# Editing a minibinder against elongation factor P

The target was elongation factor P from Planctomycetota.

Target sequence: MKAAEMKKGQVVIIDGKLYTIIDFEHVKLGKGGAIYQTKLKSVTDGLISNARIRSEEYIEEATLDKRKYEYLYSEPSGHIIMDLETFDQITLDDDAFGDGKKYLKPNTELLVSSYQGKLISIVLPNTVDLKVTDCPPDIKGAAATGQKKSATLETGAVVYVPTFVKIGDVVRVDTRTGDYVTRV

Starting binder: QPPITAAEVEEIREKLEEYLRRGGKVTPEEKEDVKSYLRALMEARRAANSPYTEEDKKALADYNEILKLSQ

Modelled complex:
Amino acid sequence: MKAAEMKKGQVVIIDGKLYTIIDFEHVKLGKGGAIYQTKLKSVTDGLISNARIRSEEYIEEATLDKRKYEYLYSEPSGHIIMDLETFDQITLDDDAFGDGKKYLKPNTELLVSSYQGKLISIVLPNTVDLKVTDCPPDIKGAAATGQKKSATLETGAVVYVPTFVKIGDVVRVDTRTGDYVTRV
Amino acid sequence: QPPITAAEVEEIREKLEEYLRRGGKVTPEEKEDVKSYLRALMEARRAANSPYTEEDKKALADYNEILKLSQ
Repeated sequence: MKAAEMKKGQVVIIDGKLYTIIDFEHVKLGKGGAIYQTKLKSVTDGLISNARIRSEEYIEEATLDKRKYEYLYSEPSGHIIMDLETFDQITLDDDAFGDGKKYLKPNTELLVSSYQGKLISIVLPNTVDLKVTDCPPDIKGAAATGQKKSATLETGAVVYVPTFVKIGDVVRVDTRTGDYVTRV
Repeated sequence: QPPITAAEVEEIREKLEEYLRRGGKVTPEEKEDVKSYLRALMEARRAANSPYTEEDKKALADYNEILKLSQ
């Protein structure tokens, strides 16, 4: 693709290495040149770098293989996920999920992107519904102040919830921000 | 669809043990039978919103080992 066609989130190949386009800015130079100031994240080591790419320069785009997986369970060796079509199972460490690992419960569906057998990314559903296992009691009058309280969820995640939420409630959580969305 | 029966669960677990004793050598039909069982198991746990049991985990792990051995 030409540099002018780039989009955030695309995976590109530069000097035989895979990068995710994190951000870019189109900058006009004084004498008719134009460049893309591009922020790249290395797929291999996660390090962020900047690249200056001319607008007419060609960049090789990596076509990703996107497949649905299901989170099964965890053990000391890692988190076990299974391809919903082939039933291939892979073991992933905490780093593969980042902060999202605390929202994994059995049967969580995952979108897994790979390139030539190399893991690129794992995407959780935008929301998950999780049961509250511990939180302070619901105190009348506290909700009128708009205060929130910590609740521990069945996965061990901690989320700030309205004071009316109680143990045993199921709450919807945004997996990208960690925010309470609603009581289910 | 009716839930997977206890007899079906036991039968598939016994087949998985036999397939492992063969060193993971299975026919395409045997492989598809096990996949159908595992799909039914996963659907049952999803519908019940319940975690996998230790027996479930063993079946899943045994099938994964069969896949590795059959390569």

All structures and outcomes were computed predictions, and binding was never measured.

## Y52H

The loop edit Y52H was predicted to bind far worse than the parent, the best design so far, and was discarded. Tyrosine had hydrogen-bonded to target E70 and N107 and rested against L72 and P106. Histidine kept only the N107 bond, suggesting that its smaller ring could not span the site.

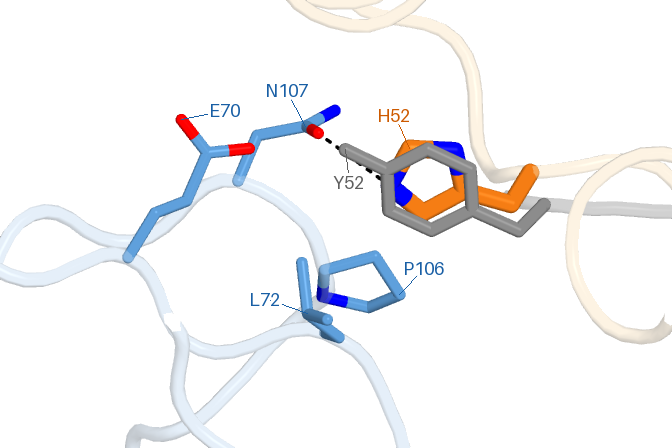
Y52H beside target E70, L72, P106 and N107, with the old side chain gray, the new one orange and target residues blue. The close-ups each come from a single predicted structure, whose polar contacts are dashed; the discussion ignores those that don't recur across predictions.

## K35T, R39E, K57M and N64Q

Combining K35T and R39E in helix 2 with K57M and N64Q in helix 3 greatly reduced predicted binding. The original residues had contacted target E85, F87, Y73 and Q89. This rejected design could not be placed reliably, although losing positive charge near an acidic surface may have contributed.

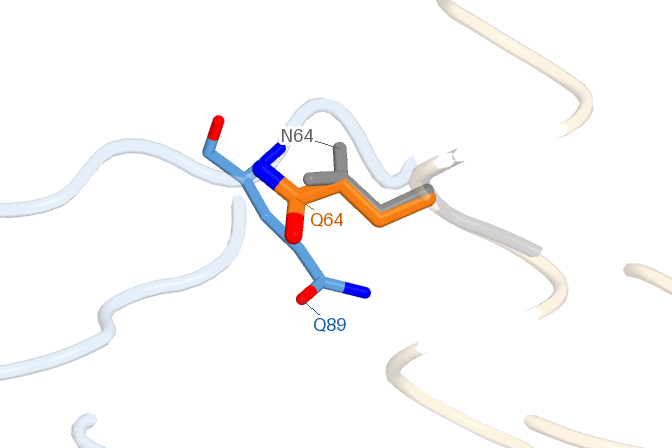
N64Q near target Q89, superimposed on the parent's pose.

## L67N

L67N, in helix 3, improved predicted binding and was carried forward. Leucine had lain against target F87, whereas asparagine hydrogen-bonded to neighbouring D88. An amide apparently suited this acidic spot better than a hydrocarbon.

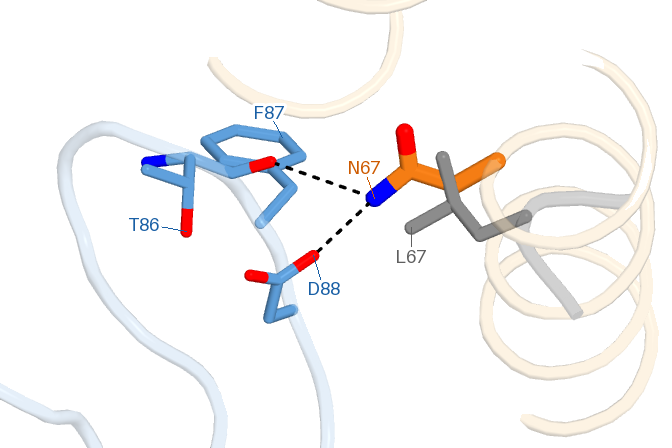
L67N with target T86, F87 and D88.

## M42R, S50T, P51G and Y63F

The design with M42R, S50T, P51G and Y63F was predicted to bind better and became the parent. In helix 2, binder M42 had packed against target M82 and F87; arginine instead lay along E70 and L84, forming salt bridges with E70 and E109. Binder loop positions 50 and 51 made little contact before or after, and F63 preserved the packing against target F87. Charge pairing was a plausible source of the gain, but no edit was tested alone.

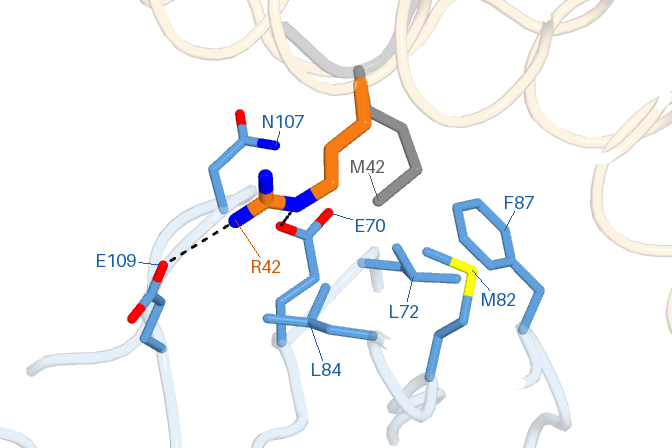
M42R among target E70, M82, L84, F87 and E109.

## A61R

Predicted binding was essentially unchanged by A61R in helix 3, and the parent stood. Alanine had grazed target Q89, and arginine only brushed Y73 and Q89, apparently adding length without a firm interaction.

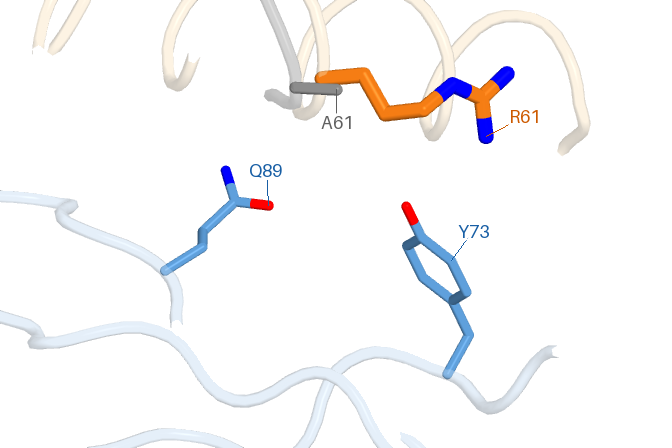
A61R near target Y73 and Q89.

## K35Y, R46D, L60Q and A61K

With K35Y, R46D, L60Q and A61K, predicted binding fell sharply, and none was kept. Binder L60, in helix 3, had covered target L72, M82 and F87; glutamine instead hydrogen-bonded to Q89 and the F87 backbone. Binder Y35 traded a hydrogen bond for packing, D46 and K61 made little contact, and Y52 lost its hydrogen bonds. The new polar contacts seemingly could not repay these losses.

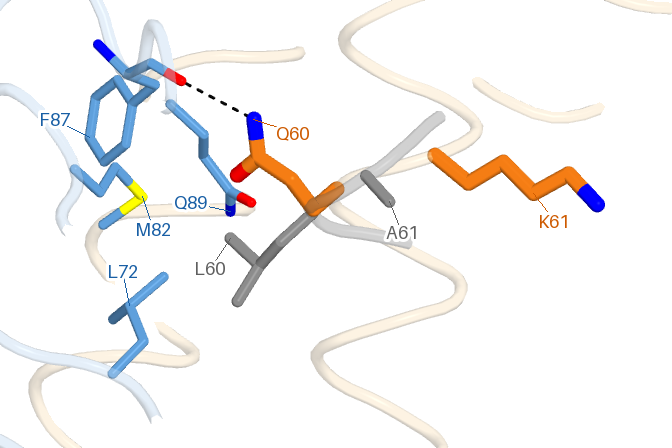
L60Q and A61K with target L72, M82, F87 and Q89.

## N64D

N64D, in helix 3, left predicted binding about the same and was not adopted. Like asparagine, aspartate packed against target Q89 and bonded to its backbone, which may explain why its charge was tolerated near target D88.

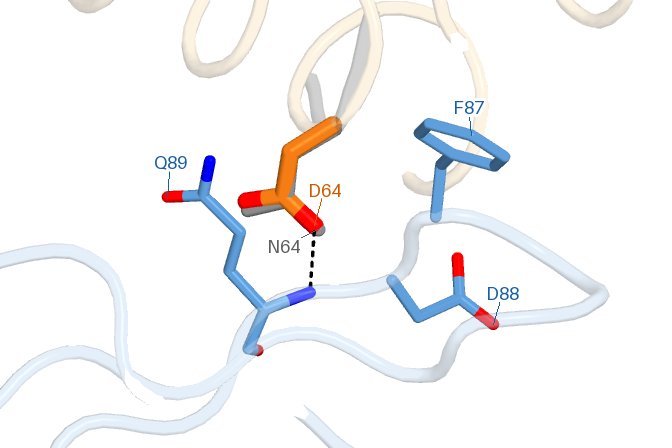
N64D beside target F87, D88 and Q89.

## R42T, N49H, L60Y and F63A

A design carrying R42T, N49H, L60Y and F63A was predicted to bind much worse and was dropped. Threonine lost the salt bridges to target E70 and E109, histidine the bond to K105, and alanine the contact with F87. Tyrosine still reached target L72 and M82, but not F87. Shortening binder residues 42 and 63 probably mattered, though the effects were not separated.

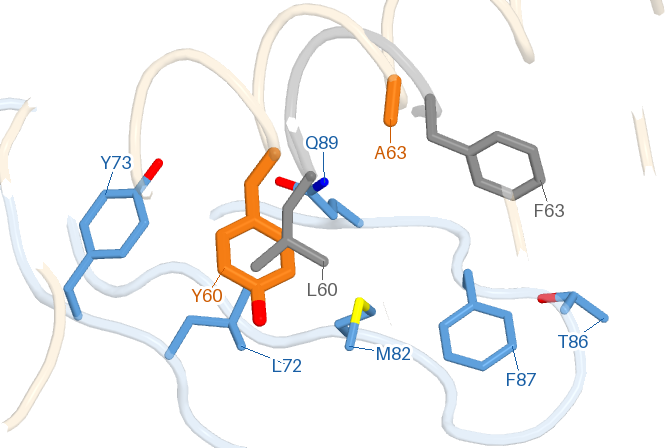
L60Y and F63A with target L72, M82, F87 and Q89.

## N67L

The reversion N67L reduced predicted binding, so asparagine stayed. Leucine regained contact with target F87 but gave up hydrogen bonds to D88 and the T86 backbone. As with the forward edit, polar bonding seemed worth more here than extra packing.

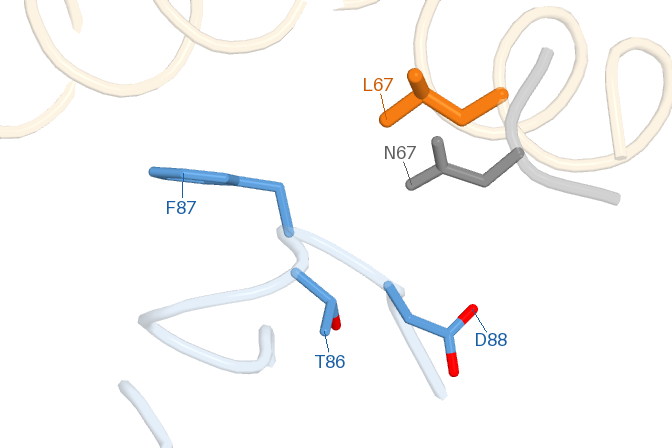
N67L beside target T86, F87 and D88.

## N49Q

The loop edit N49Q made little difference to predicted binding and was not retained. Asparagine had hydrogen-bonded to target K105, which the longer glutamine only skimmed, suggesting that the bond contributed little.

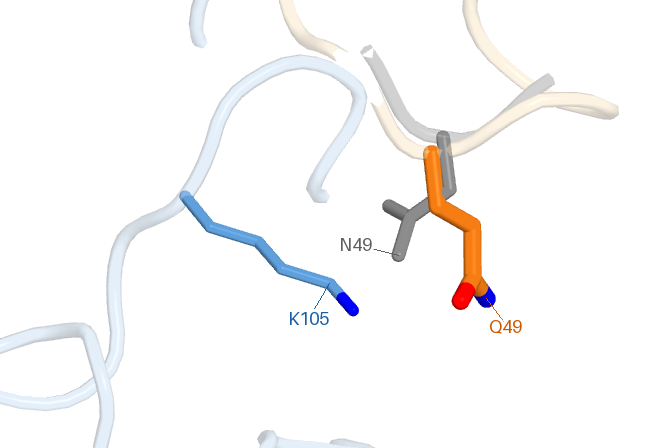
N49Q near target K105.

## R46H, G51K, K57R and N64D

Together, R46H, G51K, K57R and N64D lowered predicted binding and were set aside. In helix 2, histidine lost arginine's contact with target N107, which binder K51 scarcely reached. Binder R57 still met target Y73, while binder D64 again approached target D88. Since N64D alone had been neutral, the other edits or their combination were probably responsible.

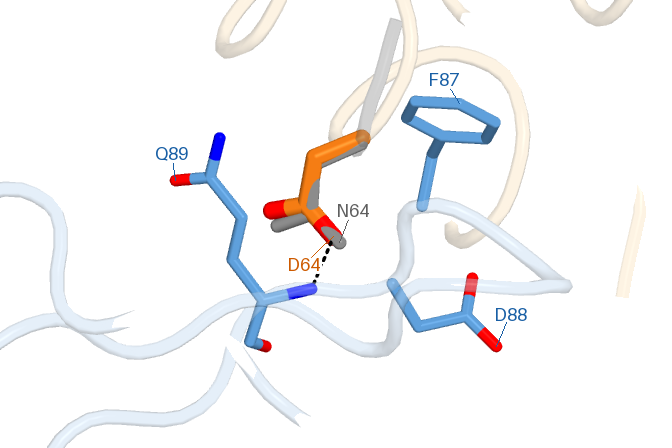
N64D with target F87, D88 and Q89.

## L38A, R45H, A61R and F63M

Predicted binding was greatly reduced by L38A, R45H, A61R and F63M, and the parent remained. Binder A38, in helix 2, still touched target F87, but binder M63 and L60 no longer did. Binder positions 45 and 61 stayed peripheral. Replacing a flat ring with a flexible chain, while shrinking a leucine, may have loosened the hydrophobic cluster.

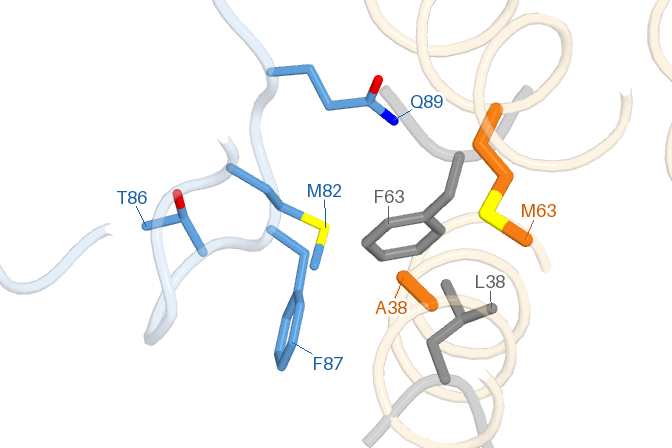
L38A and F63M with target M82, T86, F87 and Q89.

## N49A

N49A was predicted to bind about as well as the parent, which was kept. Alanine removed the loop's hydrogen bond to target K105 without disturbing other contacts, further evidence that this bond was dispensable.

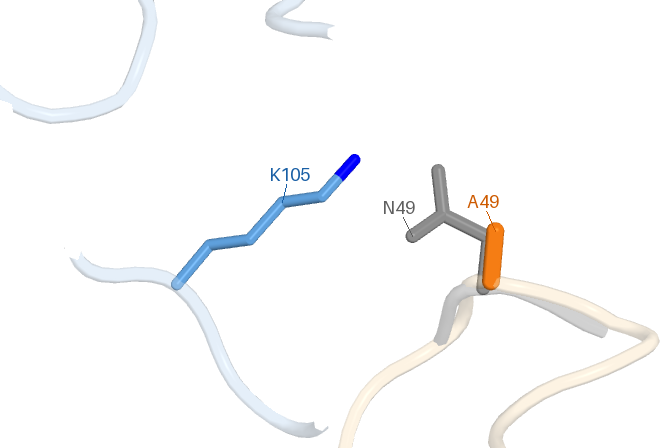
N49A near target K105.

## V26L, K57E, L60E and E65I

The combination of V26L, K57E, L60E and E65I was predicted to bind far worse and was rejected. Binder V26, in a loop, and E65, in helix 3, had lacked stable target contacts, whereas K57 and L60 had covered target Y73 and the hydrophobic patch. No dependable arrangement emerged, so the cost of burying a carboxylate there was only a possible explanation.

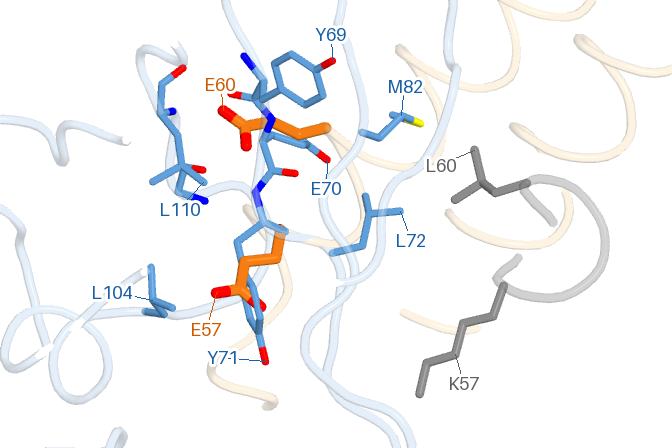
L60E and K57E overlaid on the parent's pose, near target E70, Y71, L72 and M82.

## L38I

With L38I in helix 2, predicted binding held roughly steady, and leucine was retained. Isoleucine kept the contact with target F87 and added M82, while binder L60 lost both. The branched isomer appeared to redistribute packing without strengthening it.

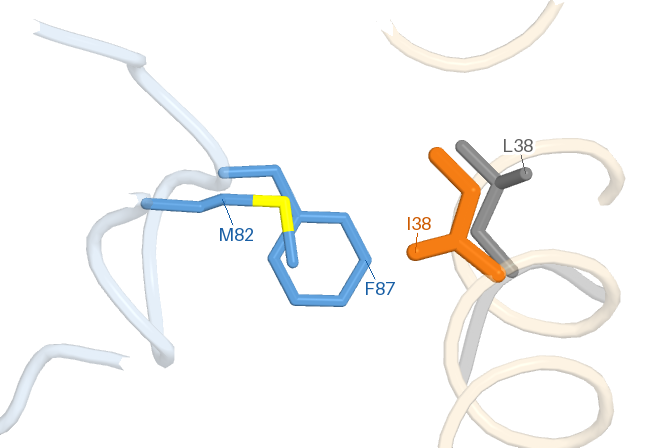
L38I beside target M82 and F87.

## R42F, R46K, Y52M and A61D

R42F, R46K, Y52M and A61D together caused a large drop in predicted binding and were discarded. Phenylalanine could not supply arginine's salt bridges to target E70 and E109, and methionine lacked tyrosine's hydrogen-bonding hydroxyl. Both losses were plausible causes, but the modelled complex was too uncertain to show new contacts.

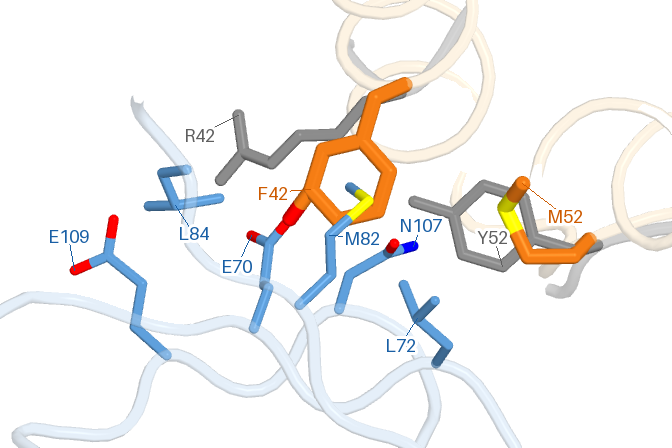
R42F and Y52M with target E70, L72, N107 and E109.

## R39I, G51Y, K57I and F63Y

The design with R39I, G51Y, K57I and F63Y was predicted to bind much worse and was not adopted. The edited helical residues kept their contacts with target F87 and Y73. Binder Y51, in the loop, gained packing against target K105 and a hydrogen bond to E154, while binder Y52 lost its bond to target N107. These contacts did not readily explain so large a decline.

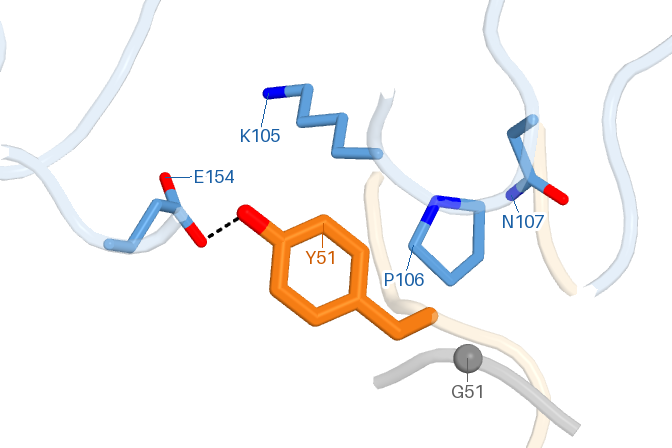
G51Y among target K105, P106, N107 and E154.

## The design with M42R, S50T, P51G, Y63F and L67N

The best design carried M42R, S50T, P51G, Y63F and L67N. It was predicted to bind far better than the starting binder, with a confidently modelled interface.

Final sequence: QPPITAAEVEEIREKLEEYLRRGGKVTPEEKEDVKSYLRALREARRAANTGYTEEDKKALADFNEINKLSQ

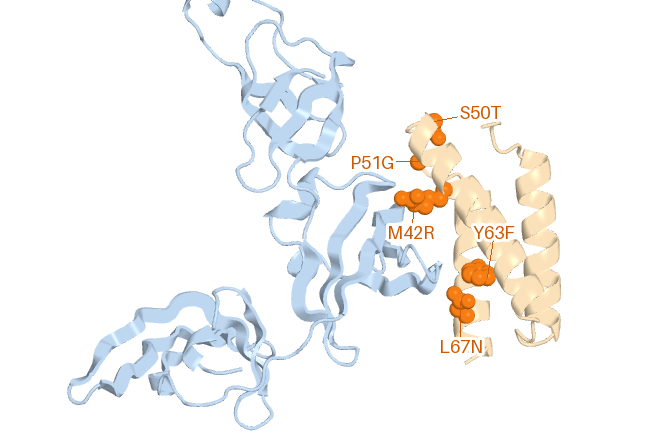
The final complex, with the target pale blue, the binder pale orange and side chains differing from the start as orange spheres.

The predictions favored nonpolar cover for target L72, M82 and F87, supplied by binder L60, F63 and leucine or isoleucine at 38. Around this patch they favored specific polar partners: arginine at binder position 42 for target E70 and E109, tyrosine at 52 for target E70 and N107, and asparagine at 67 for target T86 and D88. Single edits supported the preferences at 52 and 67, whereas those at 42, 60 and 63 were inferred from combinations.

Binder positions 49, 61 and 64 tolerated the single edits tried. The changes to avoid, on these predictions, were histidine at 52, leucine at 67, and combinations that removed the charge at 42, put a polar side chain at 60 or took away the ring at 63.